A phenylalanine in a short loop between helices marks this site on the target, a bacterial tetratricopeptide repeat protein. The binder is a nanobody of 118 residues. All structures and effects on binding described here come from computation, and none has been measured.

Target sequence: MSDARLEQFKKMVADFPDSPMSHFSLGKLYLERRQYPEAAQALESAVRLDPTYAAAMVALGDAWAGAGESDKAREVLGRAREHALAQGHPGLAEEIDERIADLS

Starting binder: QGQLVESGGGLVQPGGSLRLSCADAGDKLAGYIAAWYRQAPGKERELVARISDIDTTHYADFVKGRFTISRDNAKSTLYLQMNSLKPEDTAMYYCARLDFGDEPTLYWGQGTRVTVSA

Predicted starting complex, target first:
Amino acid sequence: MSDARLEQFKKMVADFPDSPMSHFSLGKLYLERRQYPEAAQALESAVRLDPTYAAAMVALGDAWAGAGESDKAREVLGRAREHALAQGHPGLAEEIDERIADLS
Amino acid sequence: QGQLVESGGGLVQPGGSLRLSCADAGDKLAGYIAAWYRQAPGKERELVARISDIDTTHYADFVKGRFTISRDNAKSTLYLQMNSLKPEDTAMYYCARLDFGDEPTLYWGQGTRVTVSA
């Protein structure tokens, strides 16, 4: 069940490696599974392909926080916040502020 | 879920041009991964072109610059401009989009037929 689903998402990335969304979807699956280093790796690929992808940056922050990397989480969440405000999403910026406040 | 509907196919002479269109009633083509596939009689369905969620494009080797994939995000419509058509391009052409629900799935339209003959 979960291993087959993971292999399907990995195949999606292999088939569509130039799409930030494929990497984002794999990264979110890794987050759901609490595989934080793997999630961060996939989500970094999504952000690299689209440097304005606020949702991927938020997810990357969650992956770093789960991995115990508070400084990295704070940095990427700060970038996500800037993009959320620039894109007219102040509610998302508030959610990001809450995440930053929860870091040690 | 929207339904993908292809149009623009038909009978054309070698060297001719056609423009295929694909409309998504669910408005999910904007910002999504989408593709054109084709299937000739007796052959397996094959990728023709794909466009990523950030409009990065990729073409099968046989396209050789003759086809162009594009989309109009405001209309949720995907296009395939087909120039310099050859008899080998005769096939049913399918629009597809990738759905990320519980598992990644390519959703297909019903297809539009392209026939290239003298």
């Amino acid at each position: 069940m979960s291993d087959a689903r993971l292999e399907q998402f990995k195949k999606m990335v292999a088939d569509f490696p130039d799409s930030p969304m494929s990497h984002f979807s794999l990264g979110k699956l890794y987050l759901e599974r609490r595989q934080y280093p793997e999630a961060a790796q996939a989500l970094e690929s999504a952000v690299r392909l689209d440097p304005t992808y606020a949702a991927a940056m938020v997810a990357l922050g969650d992956a770093w926080a789960g991995a115990g990397e508070s400084d990295k989480a704070r940095e990427v969440l700060g970038r996500a916040r800037e993009h959320a405000l620039a894109q007219g999403h102040p509610g998302l910026a508030e959610e990001i502020d809450e995440r930053i406040a929860d870091l040690s | 879920q929207g339904q993908l509907v292809e149009s623009g196919g038909g009978l054309v002479q070698p060297g001719g041009s056609l423009r295929l269109s694909c409309a998504d009633a669910g408005d999910k083509l904007a910002g999504y991964i989408a593709a054109w596939y084709r299937q000739a009689p007796g052959k397996e369905r094959e990728l023709v072109a794909r466009i990523s969620d950030i409009d990065t494009t990729h073409y099968a080797d046989f396209v050789k610059g003759r086809f162009t994939i594009s989309r109009d995000n405001a209309k949720s419509t995907l296009y395939l401009q087909m120039n310099s058509l050859k008899p080998e391009d005769t096939a049913m052409y399918y629009c597809a989009r990738l759905d990320f629900g519980d598992e990644p799935t390519l959703y297909w339209g019903q297809g539009t037929r392209v026939t290239v003959s003298a």

Numbering is sequential along each chain and follows no antibody scheme. The phenylalanine is target Phe16, met at the start by a residue from each binding loop: Ile33 in CDR1, Arg50 in CDR2 and Leu98 in CDR3. CDR2 also covers target Asp18 through Met21, while CDR3 lies against the helices around Met12 and Met21. Each trial makes one mutation in the working design, the best so far, and is compared with it.

## Trial 1: Asp53

Q: Does mutating aspartate 53 to serine weaken the binder?

A: Yes, predicted binding is weaker, and Asp53 stays. This CDR2 residue hydrogen-bonds to target Ser19 and the Met21 backbone, resting against them and Pro20. With serine, no reliable binding arrangement emerges, perhaps because a short, neutral side chain cannot replace the carboxylate.

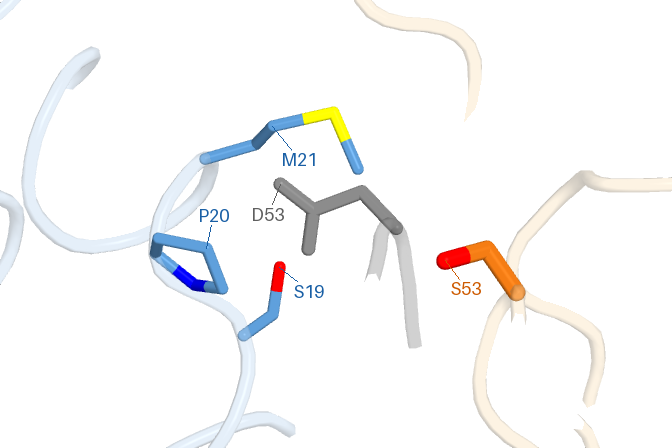
Aspartate 53 to serine, with the old side chain gray, the new one orange, and target Ser19, Pro20 and Met21 blue. Only one of the repeated predictions is pictured each time, with dashes for its possible hydrogen bonds; the text follows the consensus of the predictions, so the two can differ.

## Trial 2: Asp53

Q: If the working design acquires aspartate 53 to glutamate, which way does binding move?

A: Upward, by prediction, and Glu53 is carried forward. It keeps the hydrogen bonds to target Ser19 and the Met21 backbone, though it loses touch with Pro20. Met21 lies at the start of a helix, where backbone amides often welcome negative charge, and the longer side chain may position that charge better.

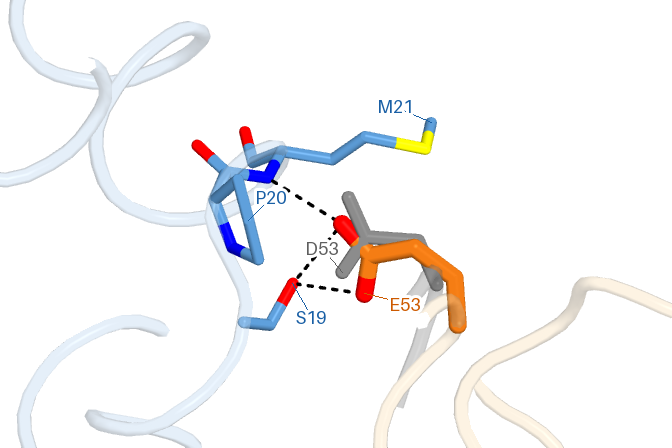
Aspartate 53 to glutamate, beside target Ser19, Pro20 and Met21.

## Trial 3: Ser52

Q: Is binding enhanced by mutating serine 52 to arginine?

A: No, modelled binding is greatly diminished. Ser52, in CDR2, sits against target Ser19, and the arginine variant cannot be placed with confidence. There is probably too little room beside the target loop for so large a residue.

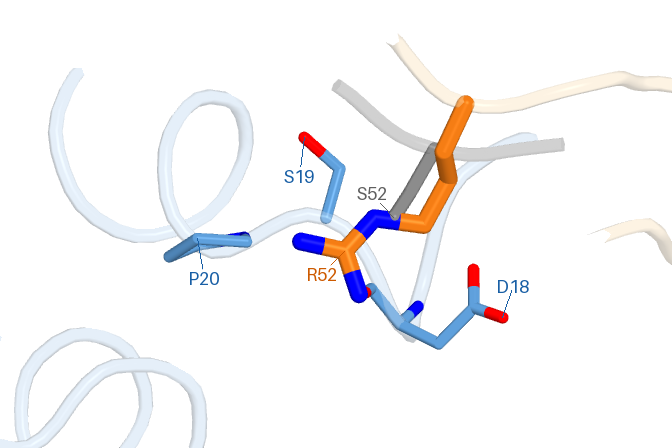
Serine 52 to arginine, near target Asp18, Ser19 and Pro20.

## Trial 4: Glu53

Q: With glutamate 53 to arginine, would the binder hold the target more firmly?

A: No, it is predicted to hold far less firmly. Glu53 hydrogen-bonds to target Ser19 and the Met21 backbone, whereas arginine yields no dependable complex. A positive hydrogen-bond donor seems ill suited to the start of a helix.

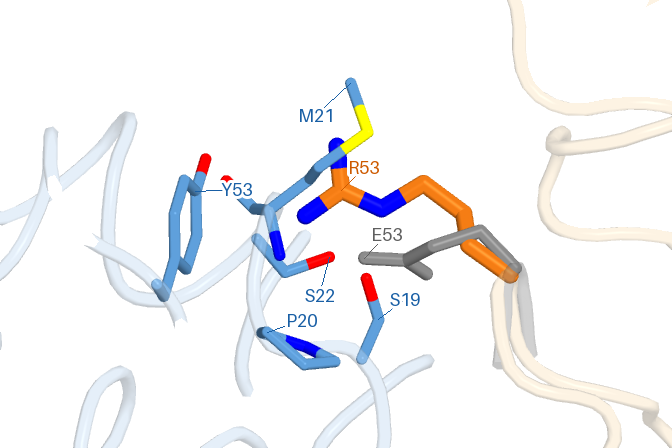
Glutamate 53 to arginine, overlaid on the earlier design's pose, with target Ser19, Pro20, Met21 and Ser22.

## Trial 5: Ile54

Q: Does isoleucine 54 to threonine make this a weaker binder?

A: Yes, much weaker in the prediction. Ile54, in CDR2, leans on the ring of target Pro20, and with threonine the binder's position becomes uncertain. Threonine is similarly branched but smaller and more polar, which suggests that the nonpolar contact matters.

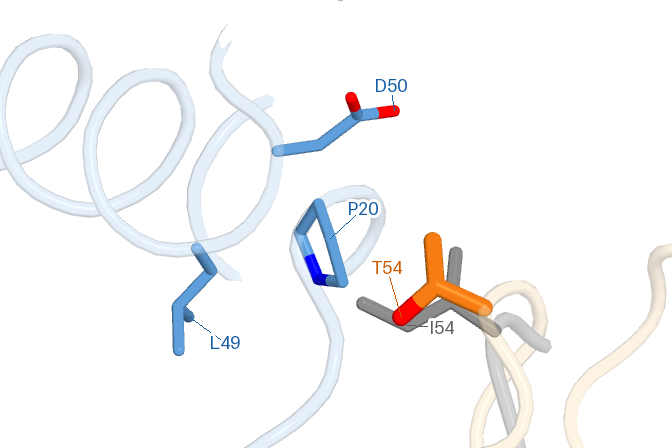
Isoleucine 54 to threonine, near target Pro20, Leu49 and Asp50.

## Trial 6: Glu53

Q: Suppose the working design takes on glutamate 53 to lysine: where does binding go?

A: Sharply downward, as computed. Glutamate's hydrogen bonds to target Ser19 and the Met21 backbone give way to an unresolved interface. Lysine is slimmer than arginine yet also fares badly, so the reversed charge is a likely contributor.

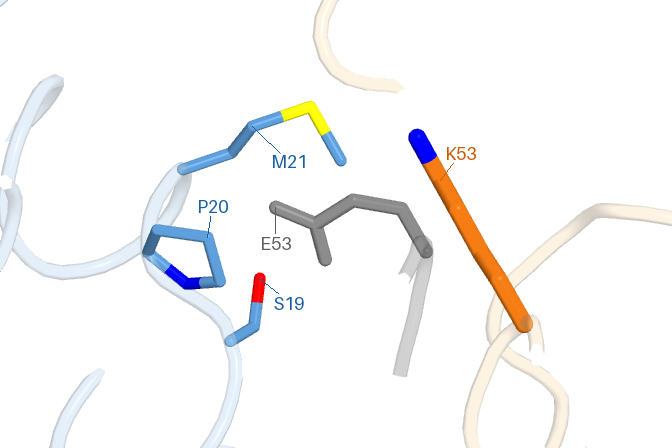
Glutamate 53 to lysine, beside target Ser19, Pro20 and Met21.

## Trial 7: Phe100

Q: Does the phenylalanine 100 to serine variant bind better?

A: No, its expected binding is far poorer. Phe100, in CDR3, nestles against target Met12, Met21 and Ser22, while the serine variant finds no convincing fit. Methionines pack well with hydrophobic partners, and a small polar residue presumably leaves them uncovered.

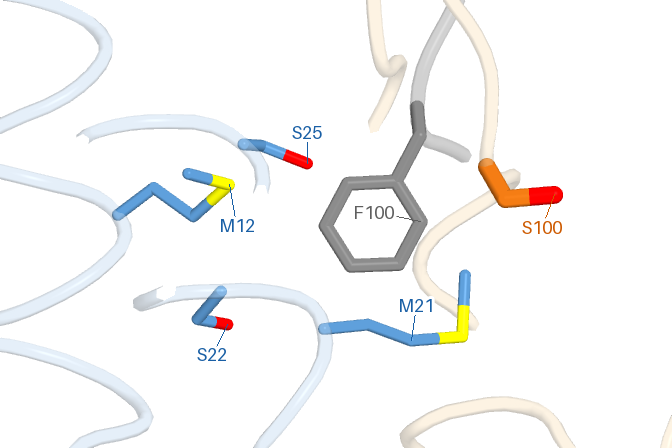
Phenylalanine 100 to serine, overlaid on the earlier design's pose, with target Met12, Met21, Ser22 and Ser25.

## Trial 8: Tyr32

Q: Would tyrosine 32 to alanine give the binder a firmer hold?

A: Yes, the predicted hold is firmer, and Ala32 joins the working design. Neither residue at this CDR1 position makes lasting contact with the target, although binder Glu53 now touches target Pro20. The effect may be indirect, through how the loops settle, but the contacts at position 32 do not explain it.

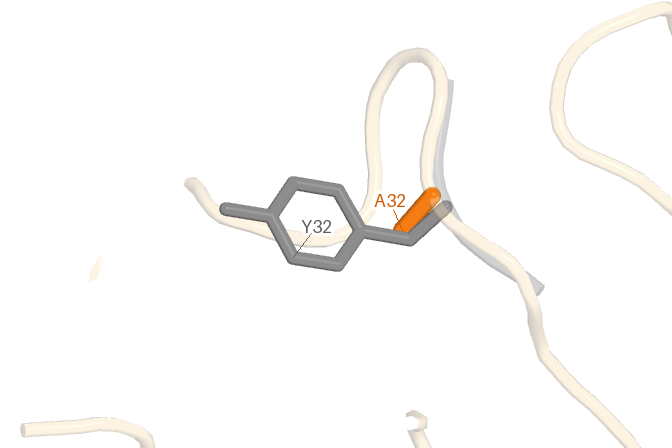
Tyrosine 32 to alanine, with no target residue close enough to draw.

## Trial 9: Arg50

Q: Is the binder weakened by arginine 50 to glutamine?

A: Yes, modelled binding is weaker, so Arg50 stays. This CDR2 residue forms a salt bridge with target Asp18, hydrogen-bonds to the Asp15 backbone and lies against Phe16 and Pro17. The variant docks differently, with Gln50 touching target Phe16 and Met21 and hydrogen-bonding to Ser19 and Ser22. These contacts apparently do not make up for the lost charge pair.

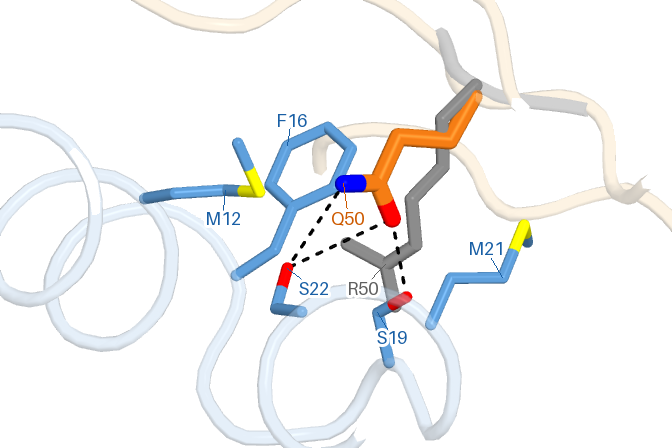
Arginine 50 to glutamine, with the old binder overlaid on the new pose, near target Met12, Phe16, Ser19, Met21 and Ser22.

## Trial 10: Thr57

Q: If the working design acquires threonine 57 to arginine, which way does binding move?

A: Probably nowhere: the prediction stays about level, and Thr57 is retained. This CDR2 threonine only grazes target Asp18, and arginine makes no consistent target contact. An added positive charge seems to bring little unless it actually engages a partner.

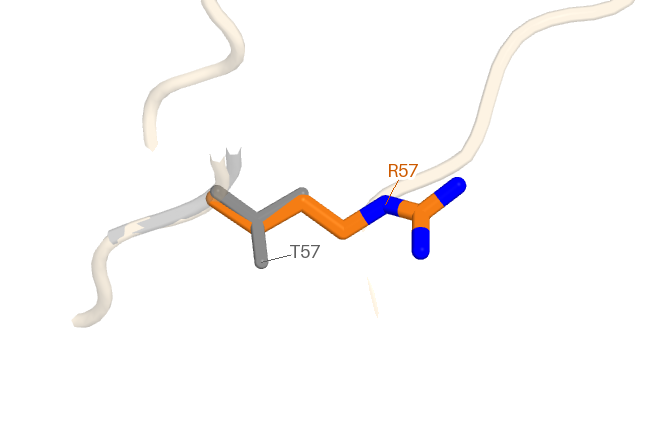
Threonine 57 to arginine, with no target residue near enough to show.

## Trial 11: Ile54

Q: Is binding enhanced by isoleucine 54 to lysine?

A: No, computed binding is greatly reduced. Isoleucine rests on target Pro20, whereas the lysine variant has no well-defined placement. Taken with threonine, this suggests that the proline needs a hydrophobic partner, and that a long chain with a charged tip is no substitute.

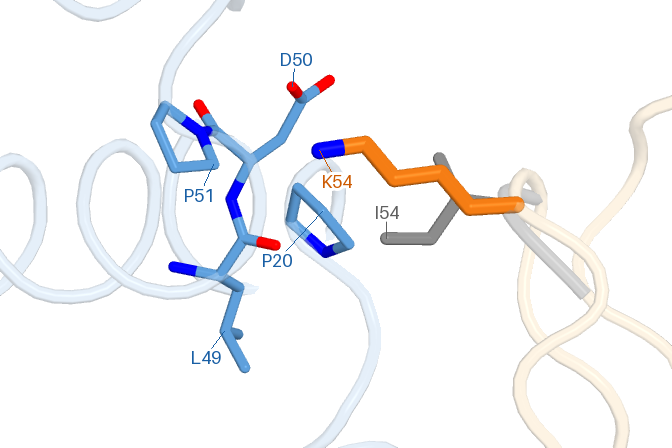
Isoleucine 54 to lysine, overlaid on the earlier design's pose, with target Pro20, Leu49, Asp50 and Pro51.

## Trial 12: Glu53

Q: With glutamate 53 to glycine, would the binder grip more tightly?

A: No, a far looser grip is predicted. Glutamate touches target Ser19, Pro20 and Met21, with hydrogen bonds to Ser19 and the Met21 backbone. Glycine gives no trustworthy complex, plausibly because it removes the carboxylate and makes CDR2 more flexible.

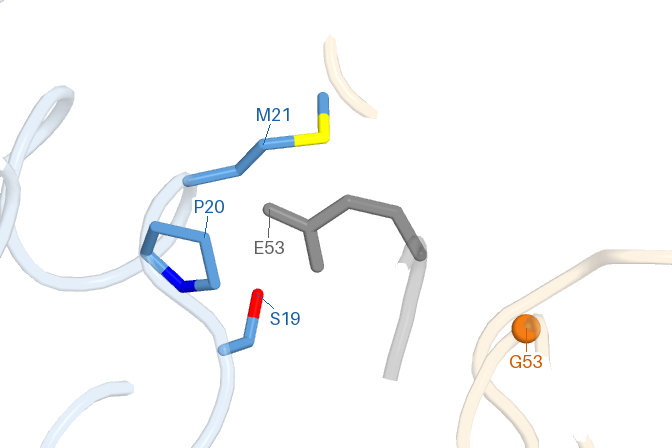
Glutamate 53 to glycine, beside target Ser19, Pro20 and Met21.

## Trial 13: Phe100

Q: Does phenylalanine 100 to isoleucine make this a weaker binder?

A: No, a stronger one by prediction, and Ile100 is carried forward. Phenylalanine contacts target Met12, Met21, Ser22 and Ser25, and isoleucine keeps all but Ser22. An aromatic ring appears unnecessary here, and a compact, branched hydrocarbon may fit the methionines more comfortably.

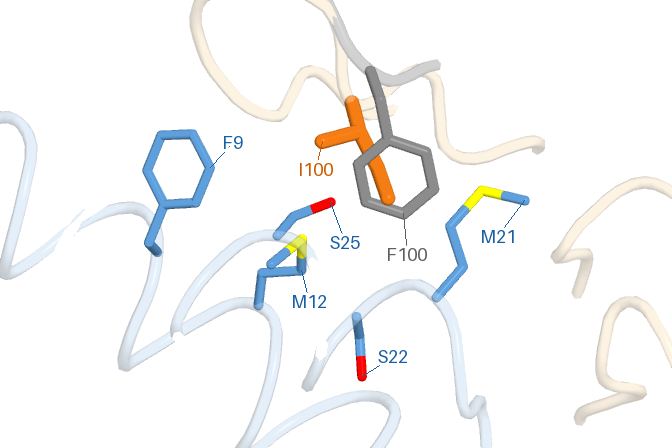
Phenylalanine 100 to isoleucine, among target Phe9, Met12, Met21, Ser22 and Ser25.

## Trial 14: Ile100

Q: Suppose the working design takes on isoleucine 100 to serine: where does binding go?

A: Steeply downward, in the model. Isoleucine sits against target Met12, Met21 and Ser25, which serine merely brushes. Serine falls far short of phenylalanine and isoleucine alike, pointing to a need for hydrophobic bulk.

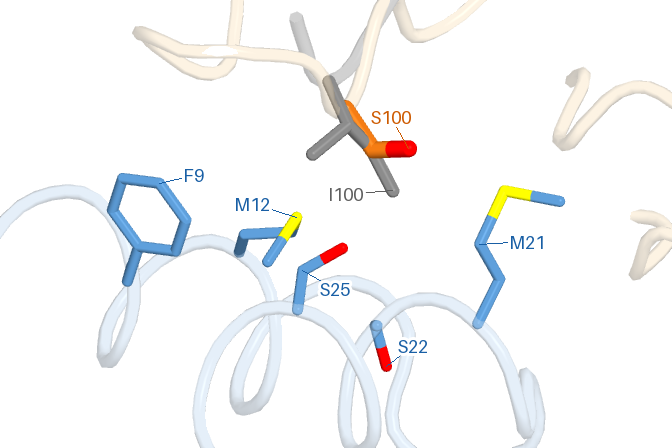
Isoleucine 100 to serine, among target Phe9, Met12, Met21, Ser22 and Ser25.

## Trial 15: Glu53

Q: Does the glutamate 53 to asparagine variant improve binding?

A: No, predicted binding drops a long way. Asparagine still touches target Met21 and hydrogen-bonds to its backbone, but loses glutamate's bond and packing with Ser19. Elsewhere, binder Ile33, Ile100 and Glu103 gain contacts with target Met21, Phe9 and Gln8, respectively. These do not compensate, suggesting that the Ser19 bond, the negative charge or both matter more.

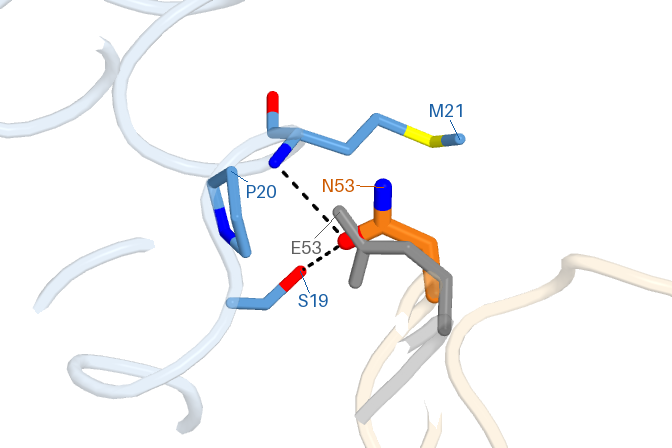
Glutamate 53 to asparagine, beside target Ser19, Pro20 and Met21.

## Trial 16: Glu53

Q: Would glutamate 53 to phenylalanine let the binder hold on more firmly?

A: No, the expected hold is far weaker, and no clear docking arrangement emerges. An aromatic ring cannot reproduce glutamate's hydrogen bonds to target Ser19 and the Met21 backbone, and nonpolar bulk seems unable to replace them.

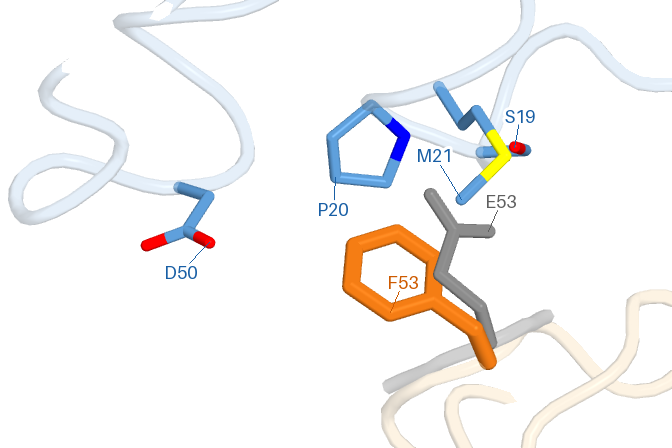
Glutamate 53 to phenylalanine, overlaid on the earlier design's pose, with target Ser19, Pro20, Met21 and Asp50.

## Trial 17: Ser52

Q: Does serine 52 to aspartate weaken the binder?

A: Yes, computed binding is far weaker, and Ser52 stays. Aspartate still touches target Ser19, but the binder shifts. Its Arg50 loses the salt bridge to target Asp18 and its Leu106 leaves target Phe16, while its Ile33 gains contact with target Met21. Since arginine also fares badly here, size may be the shared problem, perhaps compounded by repulsion from Asp18.

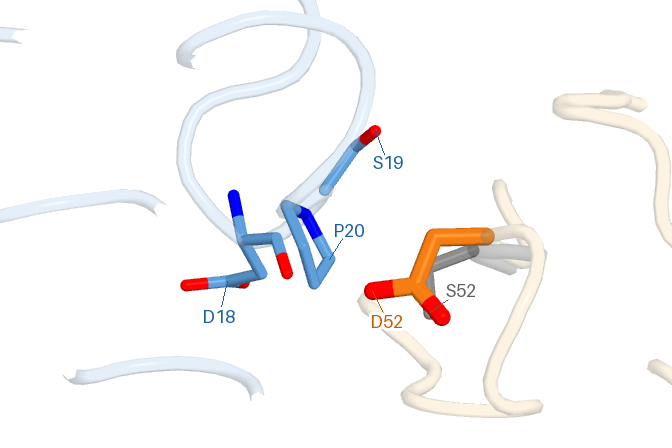
Serine 52 to aspartate, near target Asp18, Ser19 and Pro20.

## What the predictions favor

The best design overall combines tyrosine 32 to alanine, aspartate 53 to glutamate and phenylalanine 100 to isoleucine. Its predicted binding is far better than that of the starting binder, and its interface is modelled with confidence.

Final binder: QGQLVESGGGLVQPGGSLRLSCADAGDKLAGAIAAWYRQAPGKERELVARISEIDTTHYADFVKGRFTISRDNAKSTLYLQMNSLKPEDTAMYYCARLDIGDEPTLYWGQGTRVTVSA

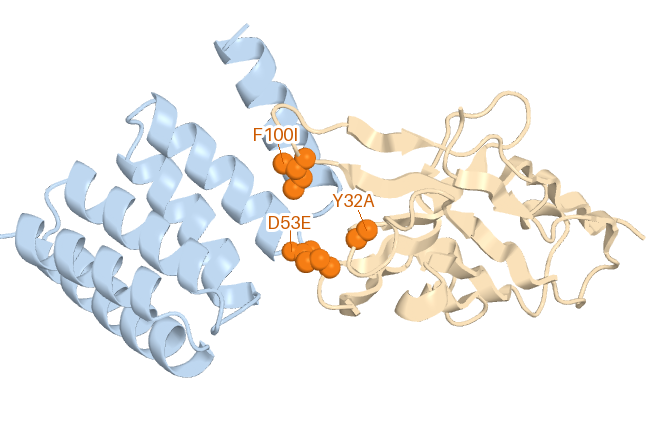
The whole final complex, with the target pale blue, the binder pale orange and the side chains that differ from the start as orange spheres.

In CDR2, the predictions favor an acid at position 53, preferably glutamate, to hydrogen-bond with target Ser19 and the Met21 backbone. Around it they favor arginine at 50 to pair with target Asp18, a small neutral serine at 52 beside target Ser19, and a hydrophobic isoleucine at 54 against target Pro20.

In CDR3, they favor a hydrophobic residue at 100 against target Met12 and Met21, with isoleucine ahead of phenylalanine. Binder Ile33, Leu98 and Leu106 cover target Phe16 in the final model, though no trial tests them. Away from close contact, alanine is preferred to tyrosine at binder position 32, and arginine at 57 makes little difference.

The binder changes to avoid, by these predictions, are neutral or positive residues at 53, bulk or charge at 52, polar residues at 54 or 100, and loss of the salt bridge from Arg50.